# Binding the strands of a DUF91 domain protein

A site built largely from β-strands poses two chemical problems. Its nonpolar side chains need a complementary surface to shield them from water, while its exposed backbone needs hydrogen-bond partners in register. The target here, a DUF91 domain-containing protein from Gammaproteobacteria, presents both to a 94-residue minibinder.

All structures are computed, and each outcome rests on a prediction model's rating of the interface, unconfirmed by experiment.

Target sequence: MISILMGVEIDLEVLTDKGRIDGVLALEDKIYLIEFKYGKAGTKMDSLTKQAIKQIQTKNYGERFLNESRPRLLLGVGFVEKEIGYKLITDS

Starting binder: DETTDRYEFISDDGERFEIEVAVVGDRDVVVLALPQPDGTMDVLLVDRARREPLRAARLDAAELRRAGRATLRFDVRDPDGRRLPVTVTIRVVR

Here is the predicted structure of the unmutated complex.
Amino acid sequence: MISILMGVEIDLEVLTDKGRIDGVLALEDKIYLIEFKYGKAGTKMDSLTKQAIKQIQTKNYGERFLNESRPRLLLGVGFVEKEIGYKLITDS
Amino acid sequence: DETTDRYEFISDDGERFEIEVAVVGDRDVVVLALPQPDGTMDVLLVDRARREPLRAARLDAAELRRAGRATLRFDVRDPDGRRLPVTVTIRVVR
């Protein structure tokens, strides 16, 4: 159950996870391909997110998406101390 | 035990959010706020230590910016069926 507790009501659509395998999050209208990179203090966030994207691009999904009509979005997530950043691009 | 974590999140378009995540349980939950071209925002809950997406929700980004904040409650379940309540507060930073 998901509920909204706020002074102004915002429309919320609950997105059911249809399956999760090796950084794949499949939603009804799109598929996120996700990779995480962790850096020490001083590491540039842009470097981590670019590395995460590169890793997604080199992953071999085989024929998993051969007949898939939903767009795939590449989501590279970086963590440095308490800072979180991401890079999101559409798979061409 | 309940844990609470607070951090700032900078979206791909440079917009800043303060995010507070309260979790009942021993999971390190992180929230990604992902504005979309169609004016929605995908909110992804991720277990940081396990590198595992947990849940997703979608909200209207313009409504969030107008209201200044949103509070979302997720009743997540772990693989053994235990409840993992997660409360997320997203606040627009000016």
């Amino acid at each position: 159950m998901i509920s909204i507790l706020m002074g102004v009501e915002i429309d919320l659509e609950v997105l059911t996870d249809k399956g999760r395998i090796d950084g794949v999050l499949a939603l009804e209208d799109k598929i996120y391909l996700i990779e995480f990179k962790y850096g020490k203090a001083g590491t540039k966030m842009d470097s981590l997110t670019k590395q995460a994207i590169k890793q997604i691009q080199t992953k071999n999904y085989g024929e998993r998406f051969l007949n898939e009509s939903r767009p795939r979005l590449l989501l590279g997530v970086g963590f440095v101390e308490k800072e979180i950043g991401y890079k999101l691009i559409t798979d061409s | 035990d309940e844990t609470t974590d607070r951090y700032e999140f900078i979206s791909d378009d440079g917009e800043r959010f303060e995010i507070e995540v309260a979790v009942v349980g021993d999971r390190d939950v992180v929230v990604l706020a992902l504005p979309q071209p169609d004016g929605t925002m995908d909110v992804l809950l991720v277990d940081r230590a396990r590198r595992e997406p947990l849940r997703a929700a979608r909200l209207d980004a313009a409504e969030l910016r107008r209201a200044g904040r949103a509070t979302l409650r997720f009743d997540v379940r772990d693989p053994d069926g235990r409840r993992l309540p997660v409360t997320v507060t997203i606040r627009v930073v000016r």

At the outset, binder V30, L32, L34, L44 and V46, on strands 3 and 4, cover a nonpolar surface that includes target L25, Y32, F36, V77 and F79. Binder strand 1 lies against target I84 and Y86, while strands 5 and 6 form backbone hydrogen bonds with the target's N-terminal stretch. Each candidate is made from and compared with the current lead, initially this design. All edits are in the binder.

## D60E and F74Y

D60E with F74Y leaves computed binding about the same. On strand 5, D60 only grazes target I10 and D11, and glutamate finds no lasting partner. On strand 6, tyrosine gives up the contact F74 has with target I2, and binder T71 leaves target L5. These contacts appear to contribute little, and the starting design remains the current lead.

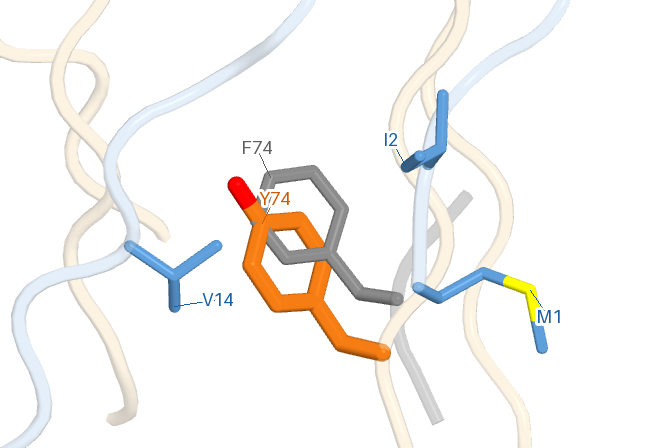
F74Y, with the old side chain in gray, the new one in orange, and target M1, I2 and V14 in blue. Here and below, any dashes link polar atoms that lie close in one sampled model; a bond that most other predictions lack is treated as absent in the text.

## L44K and E63K

The predicted effect of L44K with E63K is strongly negative. L44, on strand 4, rests against target L25 and Y32, and E63, in the helix, hydrogen-bonds to the backbone of target D11. The candidate cannot be placed reliably. Burying a lysine charge among nonpolar groups is a plausible cause, although E63K may contribute.

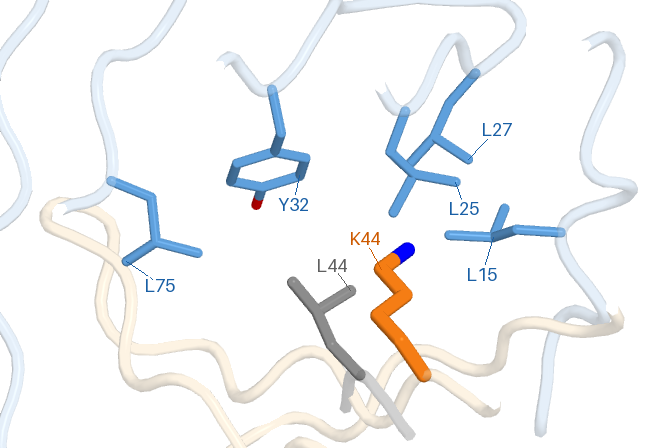
L44K overlaid on the earlier pose, among target L15, L25, L27, Y32 and L75.

## R48H and R73F

R48H with R73F comes out level in the prediction and is not kept. Loop residue R48 lies against target Y38 and F79; histidine meets F36 and Y38 and still hydrogen-bonds to Y38. On strand 6, F73 loses the arginine's contacts with target S3 and L5. New backbone bonds from binder E8 to target K82 and I84 may offset that loss.

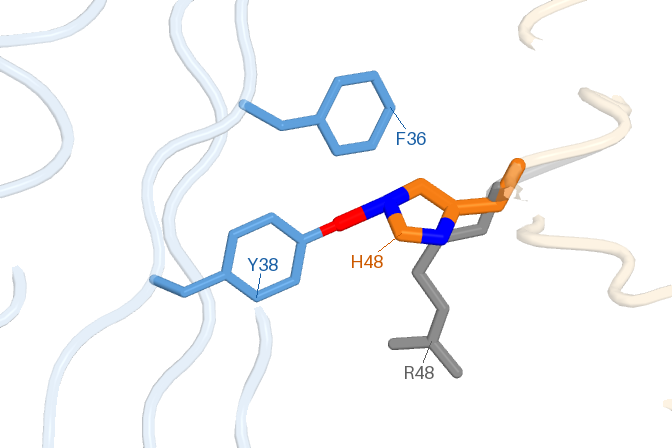
R48H beside target F36 and Y38, with the old binder overlaid on the new pose.

## D60E and R73V

By the score, D60E with R73V roughly ties the current lead, which stays. E60 again has no stable partner, while V73 loses the backbone bond to target S3 and only brushes L5. Binder E8 again pairs with target K82 and I84, suggesting a trade between two edges of the interface.

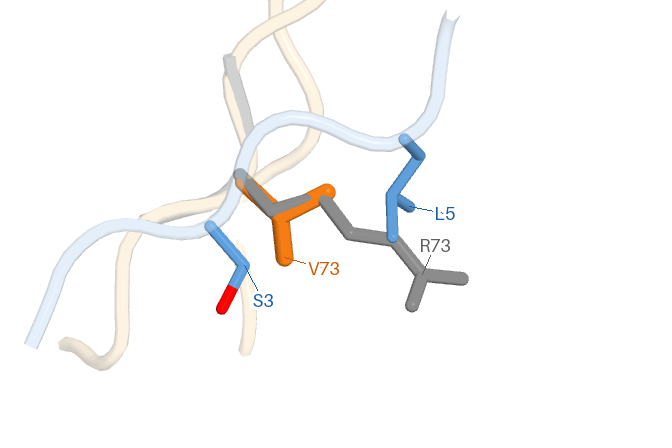
R73V near target S3 and L5.

## L34G and E52Y

Computed binding goes down sharply with L34G and E52Y. L34, on strand 3, contacts target Y32 and Y86, and E52, on strand 5, forms a salt bridge with target R20. No dependable pose emerges. Glycine probably leaves a cavity and loosens the strand, while tyrosine removes a complementary charge; either could matter.

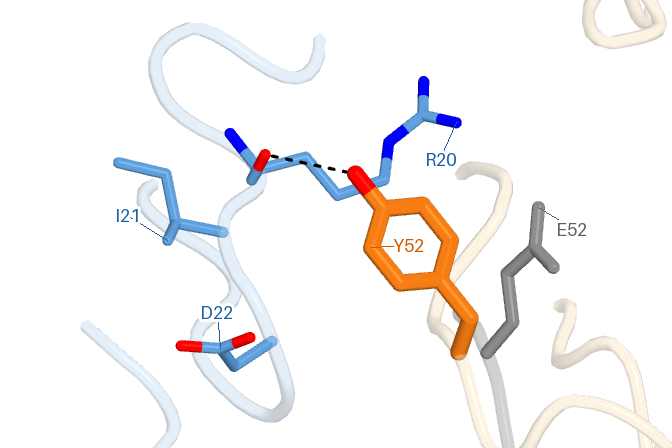
E52Y near target R20, I21 and D22.

## A33V and L84I

A33V with L84I comes out ahead in the prediction and becomes the current lead. Position 33, on strand 3, only skims target Y86 before and after, and position 84, on strand 7, has no persistent target contact. The pose shifts, and strand 6 loses backbone bonds to target S3 and L5. The contacts do not explain the gain, though β-branched residues generally suit strands and may stabilize the binder's sheet.

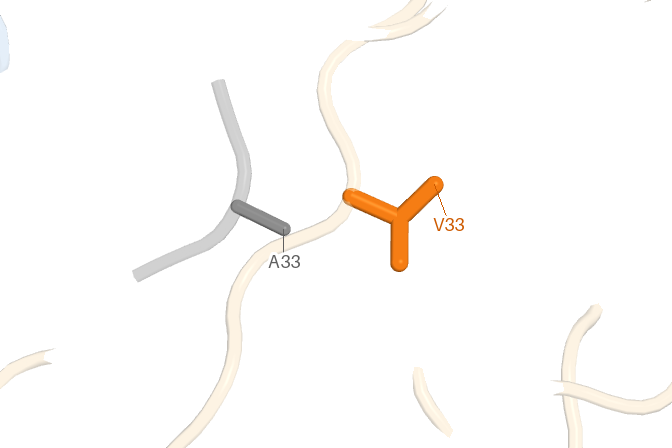
A33V, with no target residue close enough to be drawn.

## R48P and L54A

R48P with L54A is far inferior by the score. Proline touches target F36 and F79 but loses the arginine's packing and hydrogen bond with Y38. On strand 5, A54 gains a contact with target L25. As the pose shifts, strand 1 loses contacts with target I84 and Y86, perhaps because proline constrains the loop and tilts the binder.

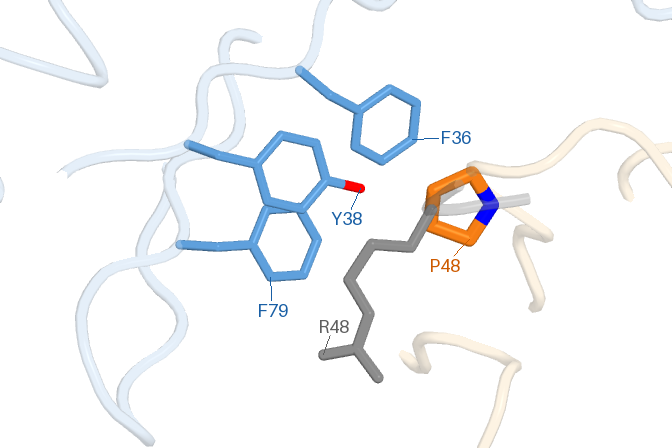
R48P beside target F36, Y38 and F79.

## E8L and S11L

The predicted effect of E8L with S11L is positive, and both strand 1 edits are carried forward. E8 has no stable partner in the preceding lead, whereas L8 lies against target E83 and forms backbone bonds with K82 and I84. L11 settles on target Y86, which serine only grazed. Binder D5 gains a salt bridge to target K82, although hydrogen bonds to target Y86 and Y38 are lost.

Removing a negative charge beside target E83 plausibly eases strand pairing, while L11 adds nonpolar contact. Glutamate allowed the same backbone bonds in earlier candidates, however, and neither edit can take sole credit.

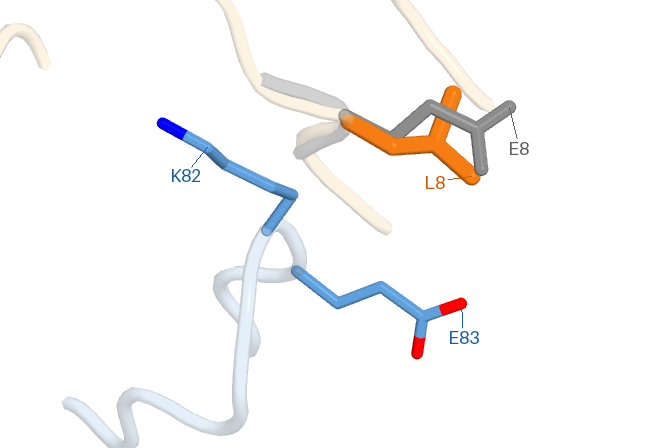
E8L beside target K82 and E83, with the old binder overlaid on the new pose.

## A57M and D75K

A57M with D75K falls far behind in the prediction. A57, on strand 5, lightly touches target L12, E13 and L15; methionine instead grazes I10 and L27. On strand 6, position 75 switches its backbone partner from target M1 to L12. The pose is different, possibly because methionine cannot fit where alanine sits.

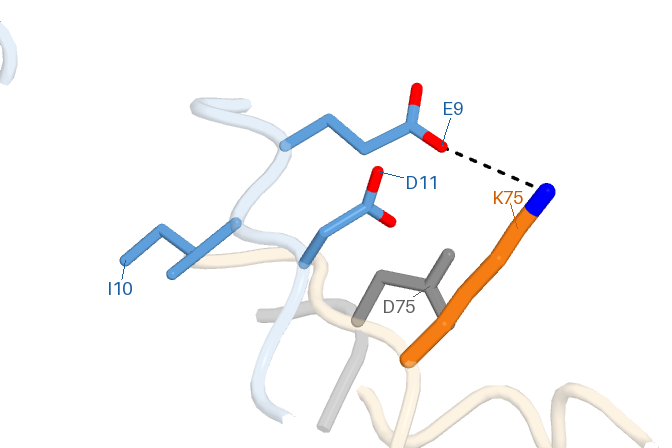
D75K near target E9, I10 and D11, with the old binder overlaid on the new pose.

## I10G and R48N

With I10G and R48N, computed binding goes down steeply. In the current lead, binder I10 lies against target E83 and pairs with the backbone of I84, while binder R48 spans target F36, Y38 and F79. The candidate's placement is uncertain. Glycine may weaken strand 1, and asparagine may be too short to cover the aromatic cluster.

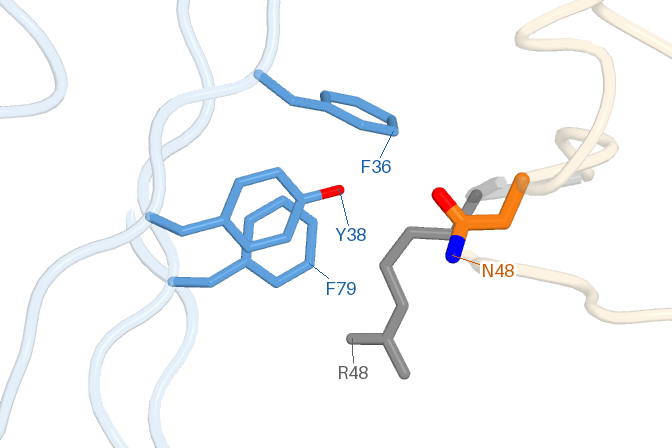
R48N overlaid on the earlier pose, beside target F36, Y38 and F79.

## E52D and R66H

E52D with R66H has a large negative predicted effect. E52 now only brushes target R20, and the shorter aspartate sits near the like charge of target D22. Helix position 66 makes no lasting contact in either form. Repulsion may help drive the accompanying shift, which separates strand 1 from target K82.

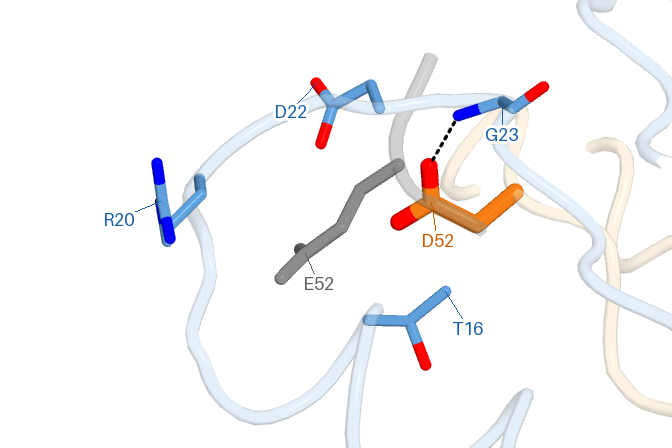
E52D among target T16, R20, D22 and G23.

## P35L and D42Q

The candidate carrying P35L and D42Q is markedly inferior by the score. Position 35, on strand 3, stays at the fringe of target Y86. D42, on strand 4, makes a salt bridge with target K30 and a hydrogen bond with Y32, and neutral glutamine keeps neither. That loss could explain the altered pose, as could replacing a rigid proline.

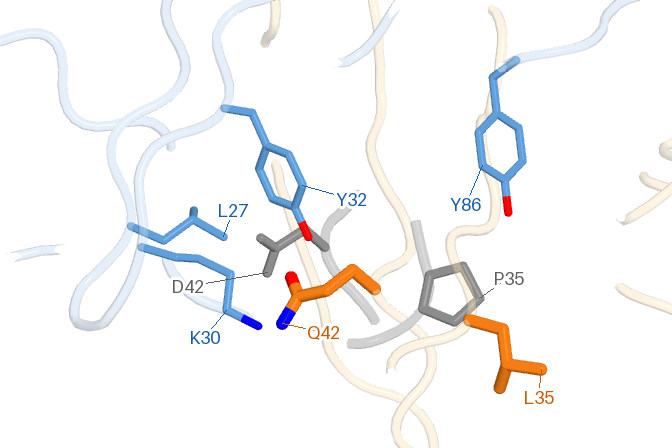
D42Q and P35L with target L27, K30, Y32 and Y86.

## A57L and L64W

A57L with L64W comes out well behind in the prediction. L57 grazes target L12 and L27 but no longer E13 or L15, and in the helix W64 loses the leucine's slight contact with target I10. Strand 1 detaches from target K82 as the pose moves. Added bulk seems to displace the binder without improving packing.

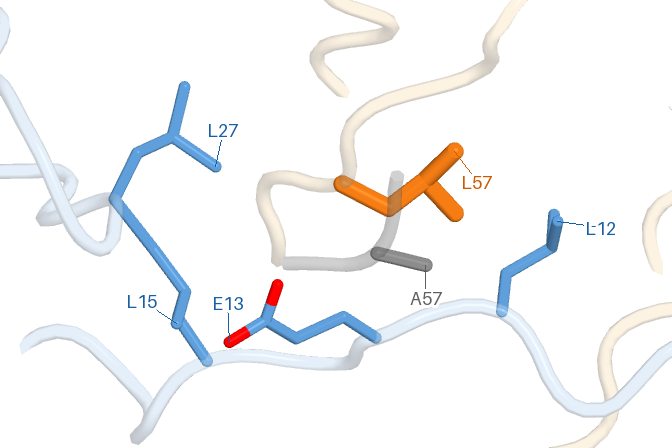
A57L among target L12, E13, L15 and L27.

## L32F and A57V

L32F and A57V together send computed binding far down. On strand 3, phenylalanine keeps the leucine's contact with target V77 and also reaches I84 and Y86, while binder V57 only skims target L27. In the shifted pose, binder Y7 loses target K82 and I84. The new ring may crowd strand 1, though enlarging position 57 is again suspect.

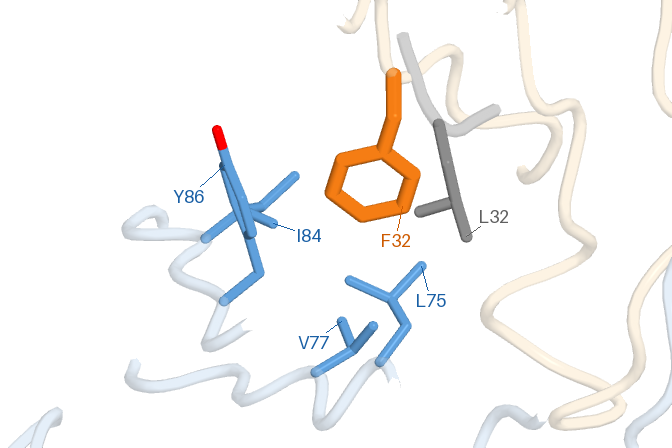
L32F among target L75, V77, I84 and Y86.

## Y7T and L32V

For Y7T with L32V, the predicted effect is heavily negative. Binder Y7 covers target K82 and I84, and binder L32 meets target V77. No trustworthy pose is found for the shorter replacements. Both suit a strand, but they probably lack the reach to fill this part of the interface.

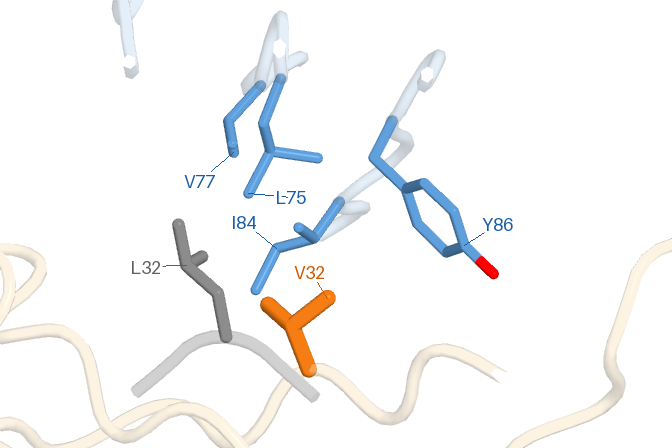
L32V with target L75, V77, I84 and Y86.

## D5Y and R51Y

By the score, D5Y with R51Y is greatly inferior. On strand 1, Y5 trades the salt bridge with target K82 for contact with I84. On strand 5, Y51 meets target F36 and F79 but loses the arginine's salt bridge to E35 and backbone bond to G23. Binder L8 also loses its backbone pairing, suggesting that the charge pairs help hold the register.

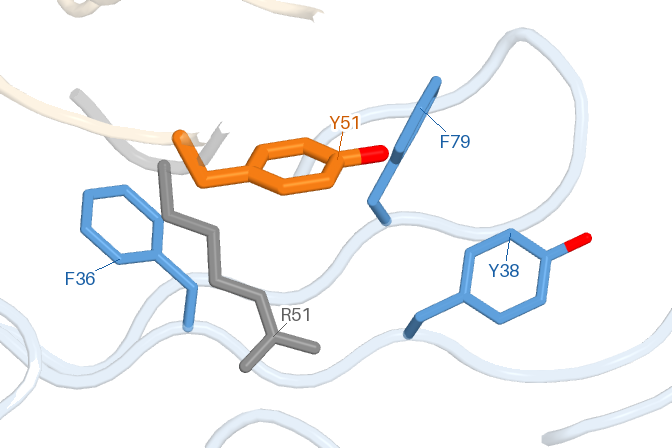
R51Y beside target F36, Y38 and F79, with the old binder overlaid on the new pose.

## L34N and L59W

The prediction puts L34N with L59W far behind. L34 nestles among target Y32, L75 and Y86; asparagine instead hydrogen-bonds to Y32 and touches L88. On strand 5, position 59 moves from the vicinity of target I10, D11 and L12 to S3 and I4. A polar bond seems a poor exchange for nonpolar packing, although the bulky tryptophan may also move the binder.

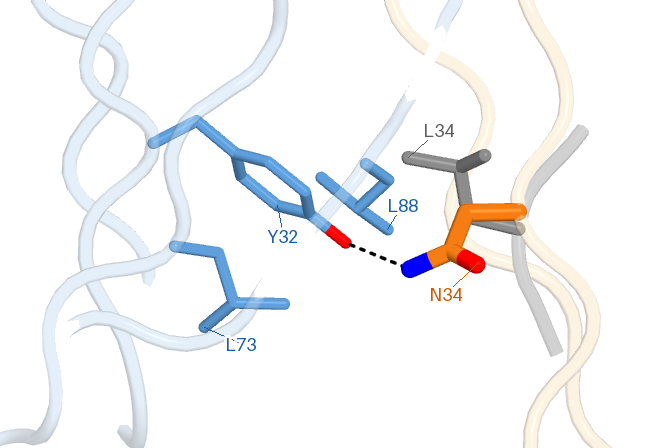
L34N near target Y32, L73 and L88, with the old binder overlaid on the new pose.

## L44F and R48M

Computed binding goes down substantially with L44F and R48M. F44 keeps the leucine's partners, target L25 and Y32, while M48 retains target F36 and Y38 but loses F79. The pose shifts, breaking the backbone bond from binder R51 to target G23. The larger ring may fit less well, or the aromatic cluster may be less well covered.

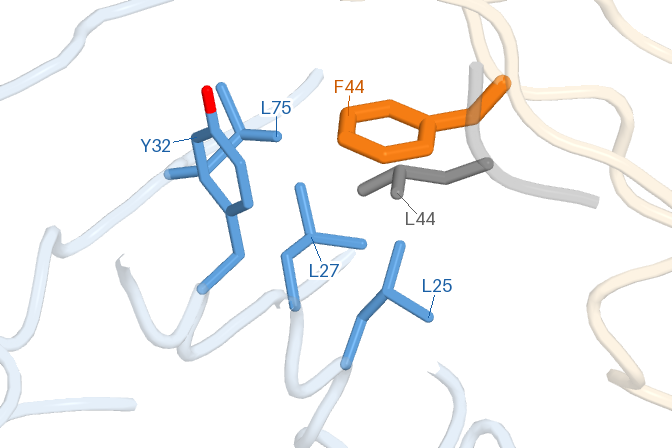
L44F among target L25, L27, Y32 and L75.

## What this target wants from a binder

The best design carries E8L, S11L, A33V and L84I, and it comes out far ahead of the start in the prediction, with a confidently modelled interface.

Final binder: DETTDRYLFILDDGERFEIEVAVVGDRDVVVLVLPQPDGTMDVLLVDRARREPLRAARLDAAELRRAGRATLRFDVRDPDGRRIPVTVTIRVVR

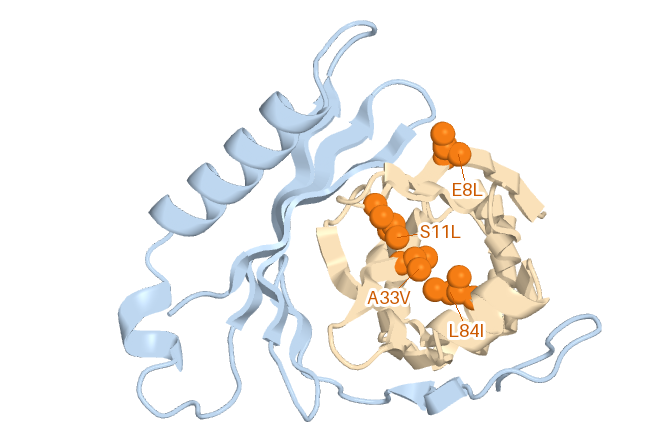
The final complex, with the target in pale blue, the binder in pale orange, and side chains that differ from the start as orange spheres.

Because the edits come in pairs, preferences at single positions are inferences. At the center, the predictions favor leucines at binder positions 32, 34 and 44, against target L25, Y32, L75, V77 and Y86. Candidates with smaller, polar or aromatic replacements there all fare much worse.

Along target K82 to Y86, they favor a paired binder strand bearing nonpolar and aromatic side chains: Y7, L8, F9, I10 and L11. The β-branched pair V33 and I84 may support the binder's fold.

Around this core, they favor keeping the charge pairs of binder D5, D42 and R51 with target K82, K30 and E35, respectively. Binder R48 covers target F36, Y38 and F79, with histidine apparently tolerated in the starting design. Strand 6 contacts at positions 71 to 74 seem more dispensable.

The predictions argue against enlarging binder A57, putting glycine in contact strands or proline at position 48, and bringing a negative charge close to target D22. A new local contact seems to count for little when it comes with a shift that pulls strand 1 away from the target.